# Side-chain swaps in a nanobody against a cupin domain

Target, a cupin domain-containing protein from Negativicutes: MIKRAGTFNEEIRPNMLGGKGEVKLMHLMEGGEFQGKGRLFSINTIKPGCSIGSHQHKGDVEAYYVLKGEATYYDNGERTILKPGDMAFTDNMQSHGIENEGTEDVEVLALILYA

Starting nanobody: EVQLVESGGGLVQPGGSLRLSCAASGFTLDSDDIIHWVRRAPGKGEELVARLIILIGNTYYADSVKGRFTISADISKNTAYLQMNSLRVEDTAVYYCARIDLYAASGYYDDDDFHWGQGTLVTVSS

The two are predicted to dock like this:
């Protein structure tokens, strides 16, 4: 199966996980396509002033790969900047959040796998 | 009405065993369900103790209970279980079962996306 550009399901999440503003998720995979092994494969677009609130992963793991823009990233509360080409991995029982404090859109490729 | 009802809690001595049950009503447990057992000790946050992804039989256990606790489900009885062996004082908590559909779990979710039971108290004391 091939999914063509422009055909993906998109979702806008206000105050995502306690964050600011809105985050757009473009789902590259959905539902049964994960075969019970994961739950997220998406491109998340975070406009200036928007964020995904800090949250803990319990029984799963998440990777963010930055496609565009510079993101403020909180790694167990420790603030750092992620740039295009950087990848952040949050292991089981770790926490993370991501915020756009810049002036350009931030885009990240996000993957959640069950542990 | 969709409902989960926990049972099987109580007072037990260290080293003892209990089996918690989580009976579903108003819906049928099936292969598309994910079952959580979550506990809250007094003055503590919530801890995910165990998770079962029914579709593939995948289990997750917190390090604090691994090797001592076993999560399972019996779809024919519409019930999930937590077998707790070699209980310790630190296992004292209210235990909740929670359920989310595998497709509803697709993406990001929070506690409000689950159906929650009311909890059952487990007290481990000599």

The site combines target strand residues, including R13, R39, E62 and Y114, with loops around M16, G36 and K58. The binder's CDR3 lies along G31, G36 and R39 and places its Y108 among mixed apolar and polar side chains. CDR2 meets target G36, G59, N92, Y114 and A115, and the framework touches K58.

All structures and binding effects described here are computed, not measured. Numbering is sequential along each chain rather than by an antibody scheme. Each design is made from the baseline, the best design so far, and swaps always refer to the binder.

## 1. I53L, Y103L, G107N, Y109K

With I53L in CDR2 and Y103L, G107N and Y109K in CDR3, predicted binding is much weaker. The original residues touch target Y114, G31, G32 and R39, whereas the variant cannot be placed reliably. Binder G107 hydrogen-bonds to R39 through its backbone and may have no room for a side chain, though no swap is isolated.

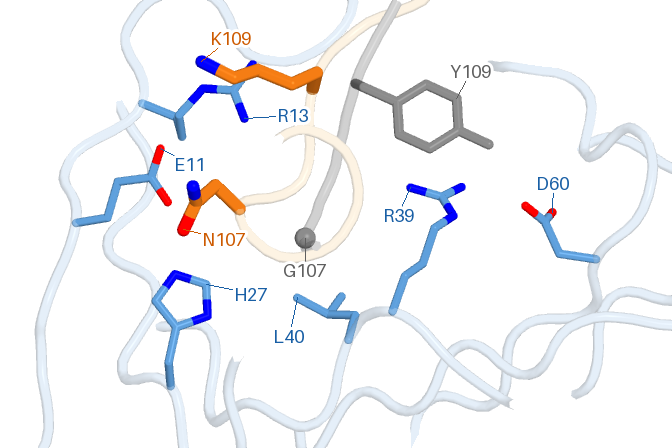
G107N and Y109K near target R13, R39 and D60, with old side chains gray, new ones orange and target residues blue. Each close-up shows one of several predicted models, with close polar atoms joined by dashes; the text goes by what most predictions agree on, which may be fewer bonds.

## 2. Y108F

The CDR3 swap Y108F alone is far inferior by the score. Tyrosine lies against target M16, L17, L25, L40 and I112 and hydrogen-bonds to N44, E62 and Y64. Phenylalanine keeps only M16, L17 and a backbone bond to R13, suggesting that the hydroxyl holds the whole ring in place.

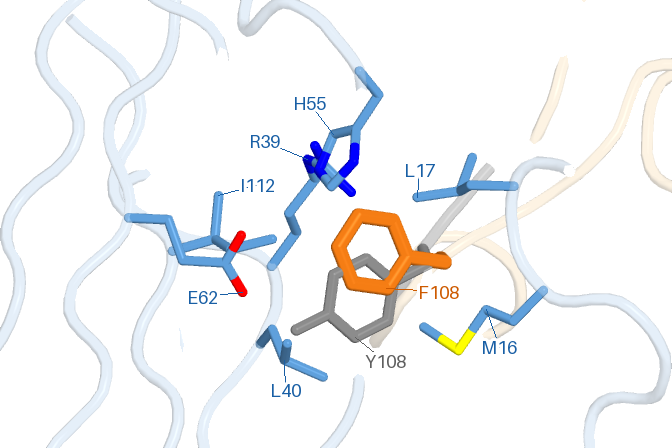
Y108F with target M16, L17, L40, E62 and I112.

## 3. Y108R

Y108R also makes predicted binding much weaker. Arginine forms a salt bridge with target E11 but sits near the like charge of R13 and abandons tyrosine's pocket. Its backbone bonds to target R39, while binder G107 loses such a bond. A flexible cation apparently cannot replace the ring and hydroxyl.

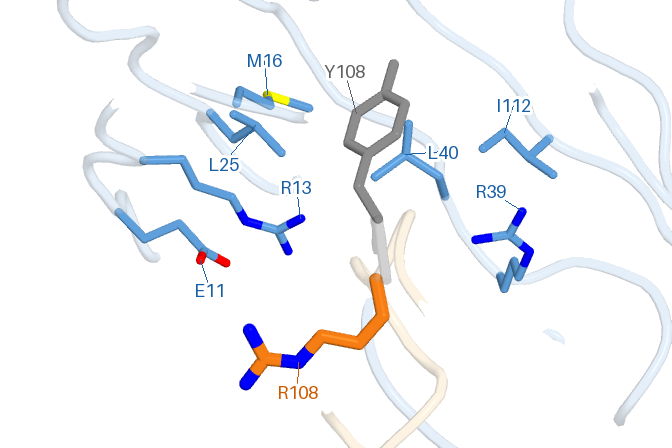
Y108R with target E11, R13 and R39.

## 4. L102H, Y103Q, S106T, Y109Q

Together, the CDR3 swaps L102H, Y103Q, S106T and Y109Q score below the baseline. H102 only grazes target G36, and Q103 keeps G31 but loses G32. T106 retains the bond to target G31 and adds E30, while Q109 stays on R39. Elsewhere, binder I34 gains target Y114, but binder I56 leaves G36 and Y108 loses its bond to Y64. These scattered losses plausibly outweigh the gains.

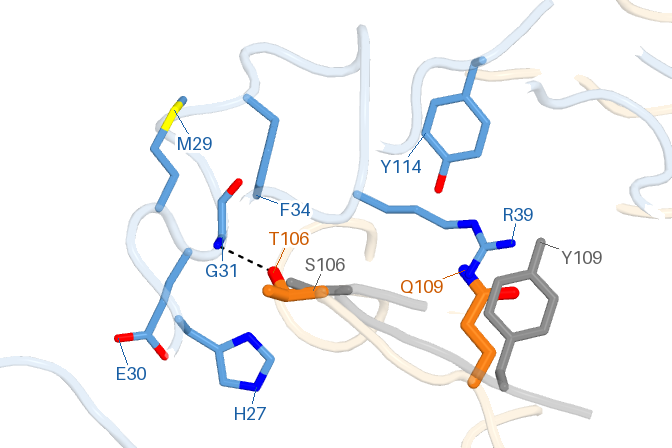
S106T and Y109Q with target E30, G31 and R39.

## 5. A104P

Predicted binding is stronger with A104P in CDR3, and this design becomes the baseline. Alanine has no persistent contact, whereas proline rests on target R39. Binder I34 and the L102 backbone now engage target Y114, and framework E46 pairs with target K58. Binder R51, Y60 and Y108 give up contacts with Y114, G59 and R13, respectively. Proline restricts the backbone and may steady a loop shape that suits the site.

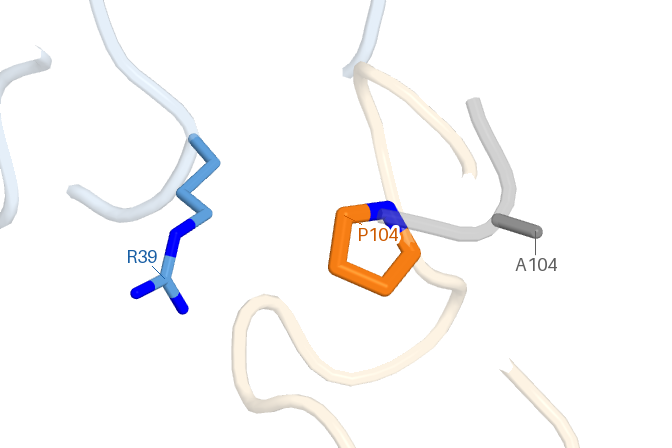
A104P beside target R39.

## 6. I34L, D101N, A105S, D113S

Combining I34L in CDR1 with D101N, A105S and D113S in CDR3 weakens predicted binding. L34 still meets target Y114, N101 still brushes it, S105 remains marginal near target E11 and H27, and position 113 stays off the interface. Such similar contacts do not explain the decline.

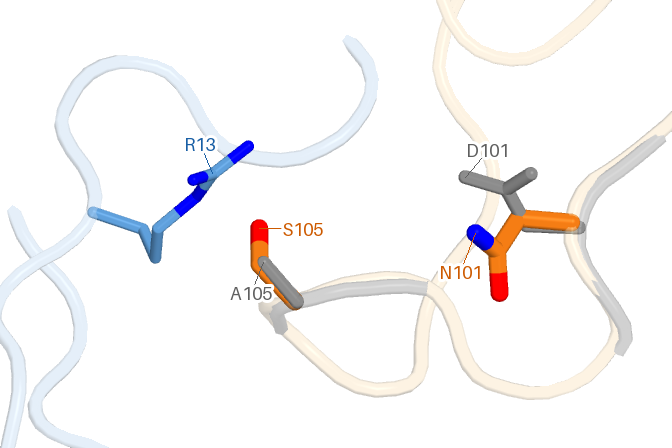
A105S and D101N with target R13.

## 7. L102V

L102V, in CDR3, is inferior by the score. Valine preserves the packing and backbone bond with target Y114 but loses G36, and binder Y103 parts from target F34. Leucine's extra length probably lets it span G36 and Y114.

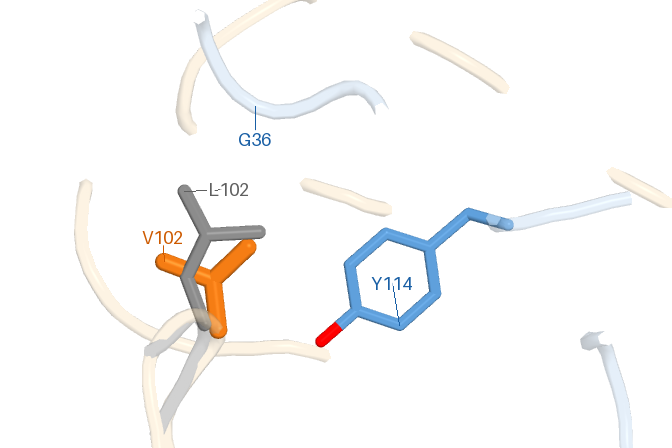
L102V with target G36 and Y114.

## 8. I34A, I56V, L102I, P104D

Predicted binding falls sharply with I34A, I56V, L102I and P104D, spread over all three CDRs. V56 keeps target G36, but A34 and I102 lose Y114, and D104 leaves R39 despite their opposite charges. Binder E46 loses its salt bridge and Y103 its bond to target G36. New CDR2 contacts with target Q35, G36 and Y114 seem unable to offset a loosened CDR3.

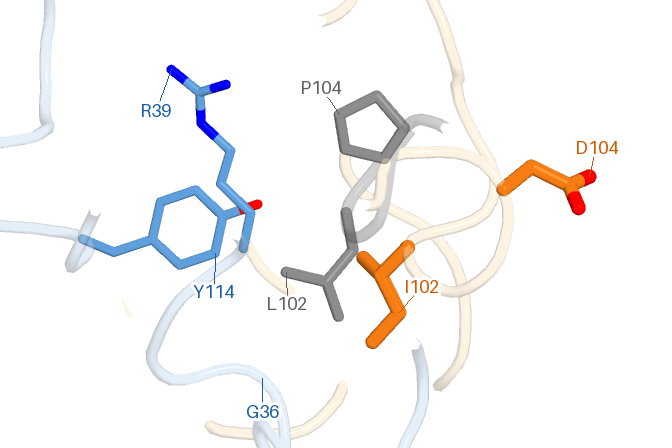
L102I and P104D with target G36, R39 and Y114.

## 9. R51L, I53E, S106H, D110S

The design with R51L and I53E in CDR2 and S106H and D110S in CDR3 is far inferior by the score. Its binding geometry is uncertain. In the baseline, R51 bonds to the target backbone at G59 and A115, I53 covers Y114, and S106 and D110 meet R13. Removing arginine's donors and putting a charge beside an aromatic ring could both be costly.

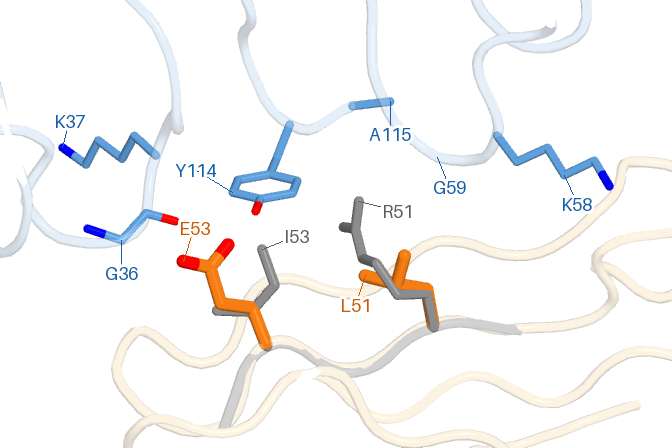
R51L and I53E laid onto the earlier design's pose, with target G59, Y114 and A115.

## 10. I34V

The CDR1 swap I34V is superior by the score and is carried forward. Isoleucine presses on target Y114, which the shorter valine only skims. Binder Y109 now reaches Y114, and binder Y60 regains target G59, so trimming the side chain may let other residues settle closer.

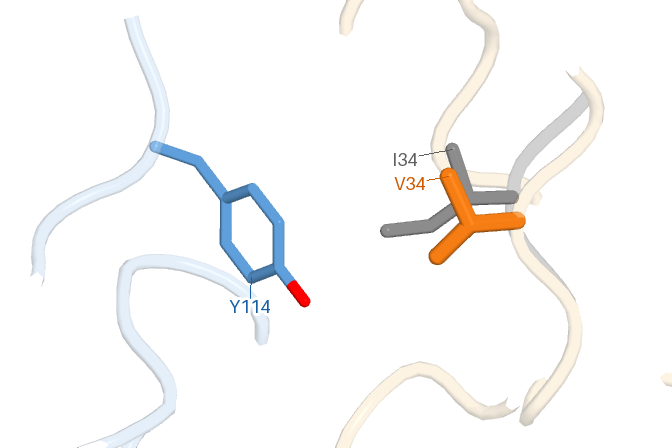
I34V beside target Y114.

## 11. A105H

A105H in CDR3 gives weaker predicted binding. Alanine lightly touches target E11, R13 and H27, and histidine merely brushes E11 and H27. Binder Y109 also loses its packing against target Y114, so the added bulk may disturb the loop without earning a firm contact.

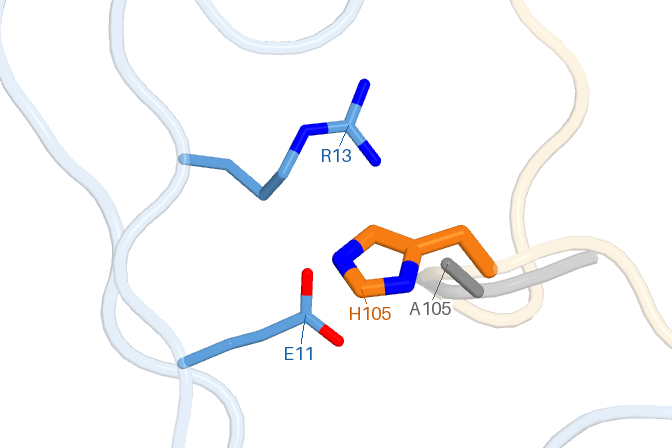
A105H with target E11 and R13.

## 12. L29F, D30S, I100S, D101P

With L29F and D30S in CDR1 and I100S and D101P in CDR3, predicted binding is stronger, and all four enter the baseline. Only position 101 touches the target, grazing Y114 before and after. Binder Y60 and Y109 actually lose packing on target G59 and Y114, so contacts do not account for the gain. An effect on loop shape is possible, but no single swap can be credited.

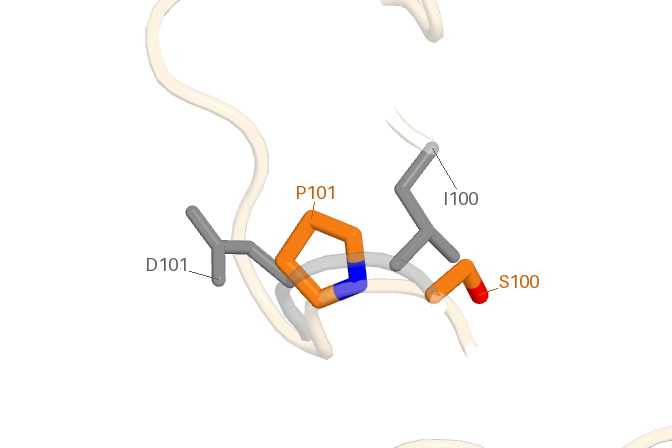
D101P and I100S, with no target residue near enough to be drawn.

## 13. N58I, Y103H, P104E, G107M

N58I in CDR2, joined by Y103H, P104E and G107M in CDR3, scores far below the baseline. No dependable bound arrangement emerges. N58 is peripheral, but Y103 normally covers target G31, G32, F34 and G36, while P104 and G107 hold R39. Disturbing both patches at once probably unseats CDR3.

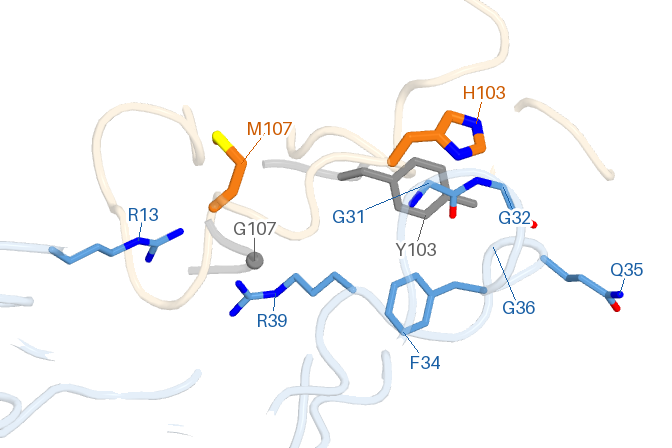
G107M and Y103H with target G31, F34, G36 and R39.

## 14. D110S

D110S in CDR3 leaves predicted binding essentially unchanged and is not adopted. Serine gives up the salt bridge with target R13, and binder Y103 loses packing on target G36. The ion pair appears to add little, perhaps because water competes for both charges.

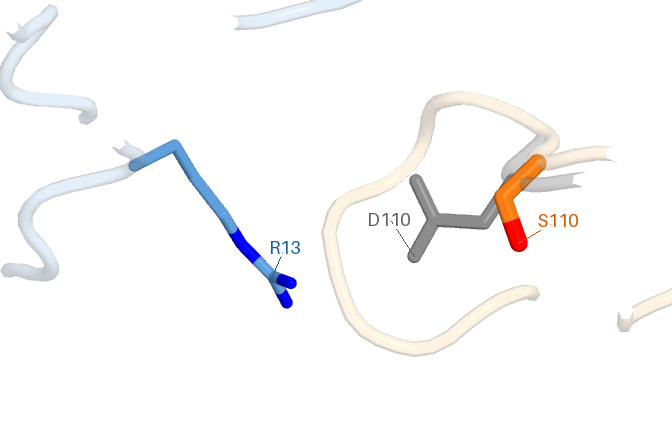
D110S beside target R13.

## 15. F29L, V34I, I54P, S100I

Three reversions, F29L, V34I and S100I, plus I54P in CDR2, make predicted binding much weaker. I34 sits against target Y114 again, and the other three positions remain out of contact. Binder S106 gains a bond to target R13, but binder E46 loses K58 and Y108 loses Y64. Proline may distort CDR2, although its effect cannot be separated from the reversions.

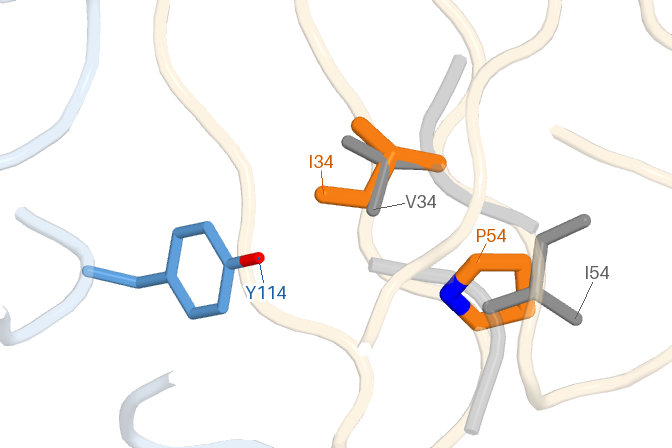
V34I and I54P with target Y114.

## 16. L55N, L102W, A105K, G107E

The set of L55N in CDR2 and L102W, A105K and G107E in CDR3 is far inferior by the score. The variant has no trustworthy placement. L55 and A105 are marginal in the baseline, but L102 bridges target G36 and Y114, and the G107 backbone bonds to R39. Larger side chains may not fit at these close approaches.

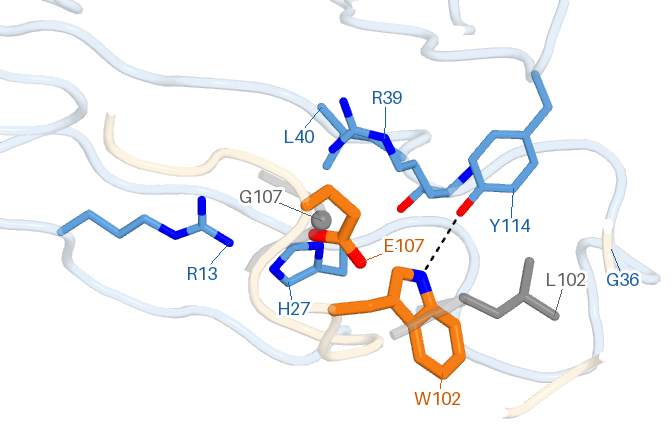
G107E and L102W with target G36, R39 and Y114.

## 17. S106Y

The CDR3 swap S106Y scores about level with the baseline, which stays in place. Tyrosine keeps serine's contact with target R13 and adds M16 and L25, while binder D110 loses its salt bridge to R13. There seems to be room for a ring here, but no net reward.

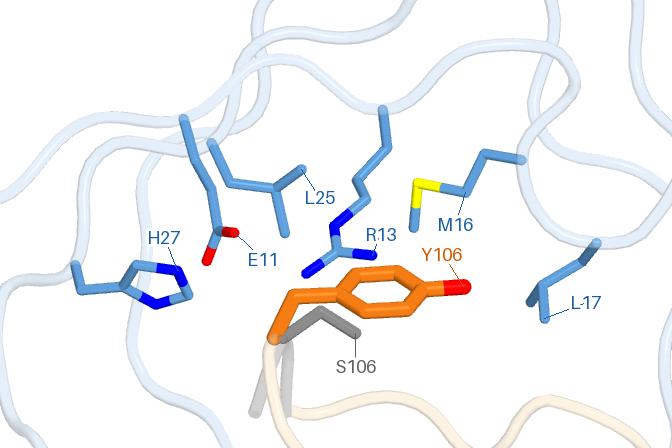
S106Y with target R13, M16 and L25.

## 18. I53Q, Y103F, S106Y, Y108L

Predicted binding is much weaker with I53Q in CDR2 and Y103F, S106Y and Y108L in CDR3. The new contacts cannot be assigned with confidence. The swaps remove an apolar partner of target Y114, a hydroxyl able to bond to G36, and the tyrosine that bonds to N44, E62 and Y64. Designs 2 and 3 make Y108L a likely contributor.

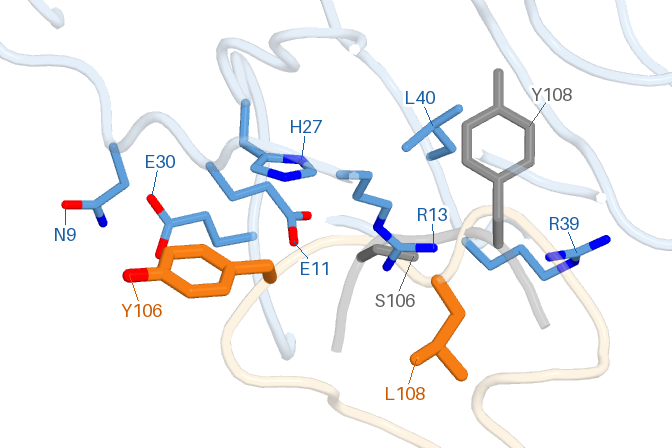
Y108L and S106Y with target E11, R13, R39 and L40.

## The resulting design and what the target favors

Design 12 is the best overall and is far superior to the start by the score. It carries L29F, D30S, I34V, I100S, D101P and A104P, and its interface is predicted with confidence.

Final nanobody: EVQLVESGGGLVQPGGSLRLSCAASGFTFSSDDVIHWVRRAPGKGEELVARLIILIGNTYYADSVKGRFTISADISKNTAYLQMNSLRVEDTAVYYCARSPLYPASGYYDDDDFHWGQGTLVTVSS

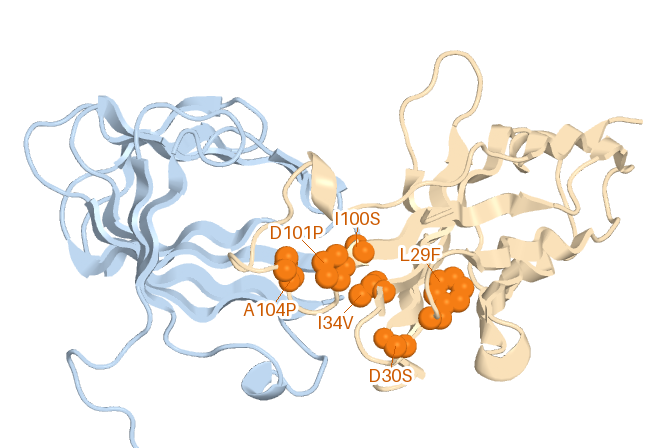
The final complex, with the target pale blue, the binder pale orange and side chains that differ from the start as orange spheres.

The predictions favor a CDR3 anchored by tyrosine at 108, its ring against apolar target residues and its hydroxyl at N44, E62 and Y64. They prefer proline at binder position 104 against target R39, leucine at 102 spanning G36 and Y114, valine over isoleucine at 34, and alanine over histidine at 105. Tyrosine at 106 and serine at 110 are each tolerated.

Other preferences rest on contacts and combined swaps, so they are less certain. These include binder Y103 across the target's G31 to G36 stretch, G107 and Y109 at R39, an apolar I53 on Y114, and R51 donating hydrogen bonds to the target backbone. Framework E46 adds a salt bridge to target K58.

The predictions argue against losing the hydroxyl or ring at binder position 108, shortening 102 and, more tentatively, giving 107 a side chain. They favor keeping these contacts intact while adjusting size and loop rigidity around them.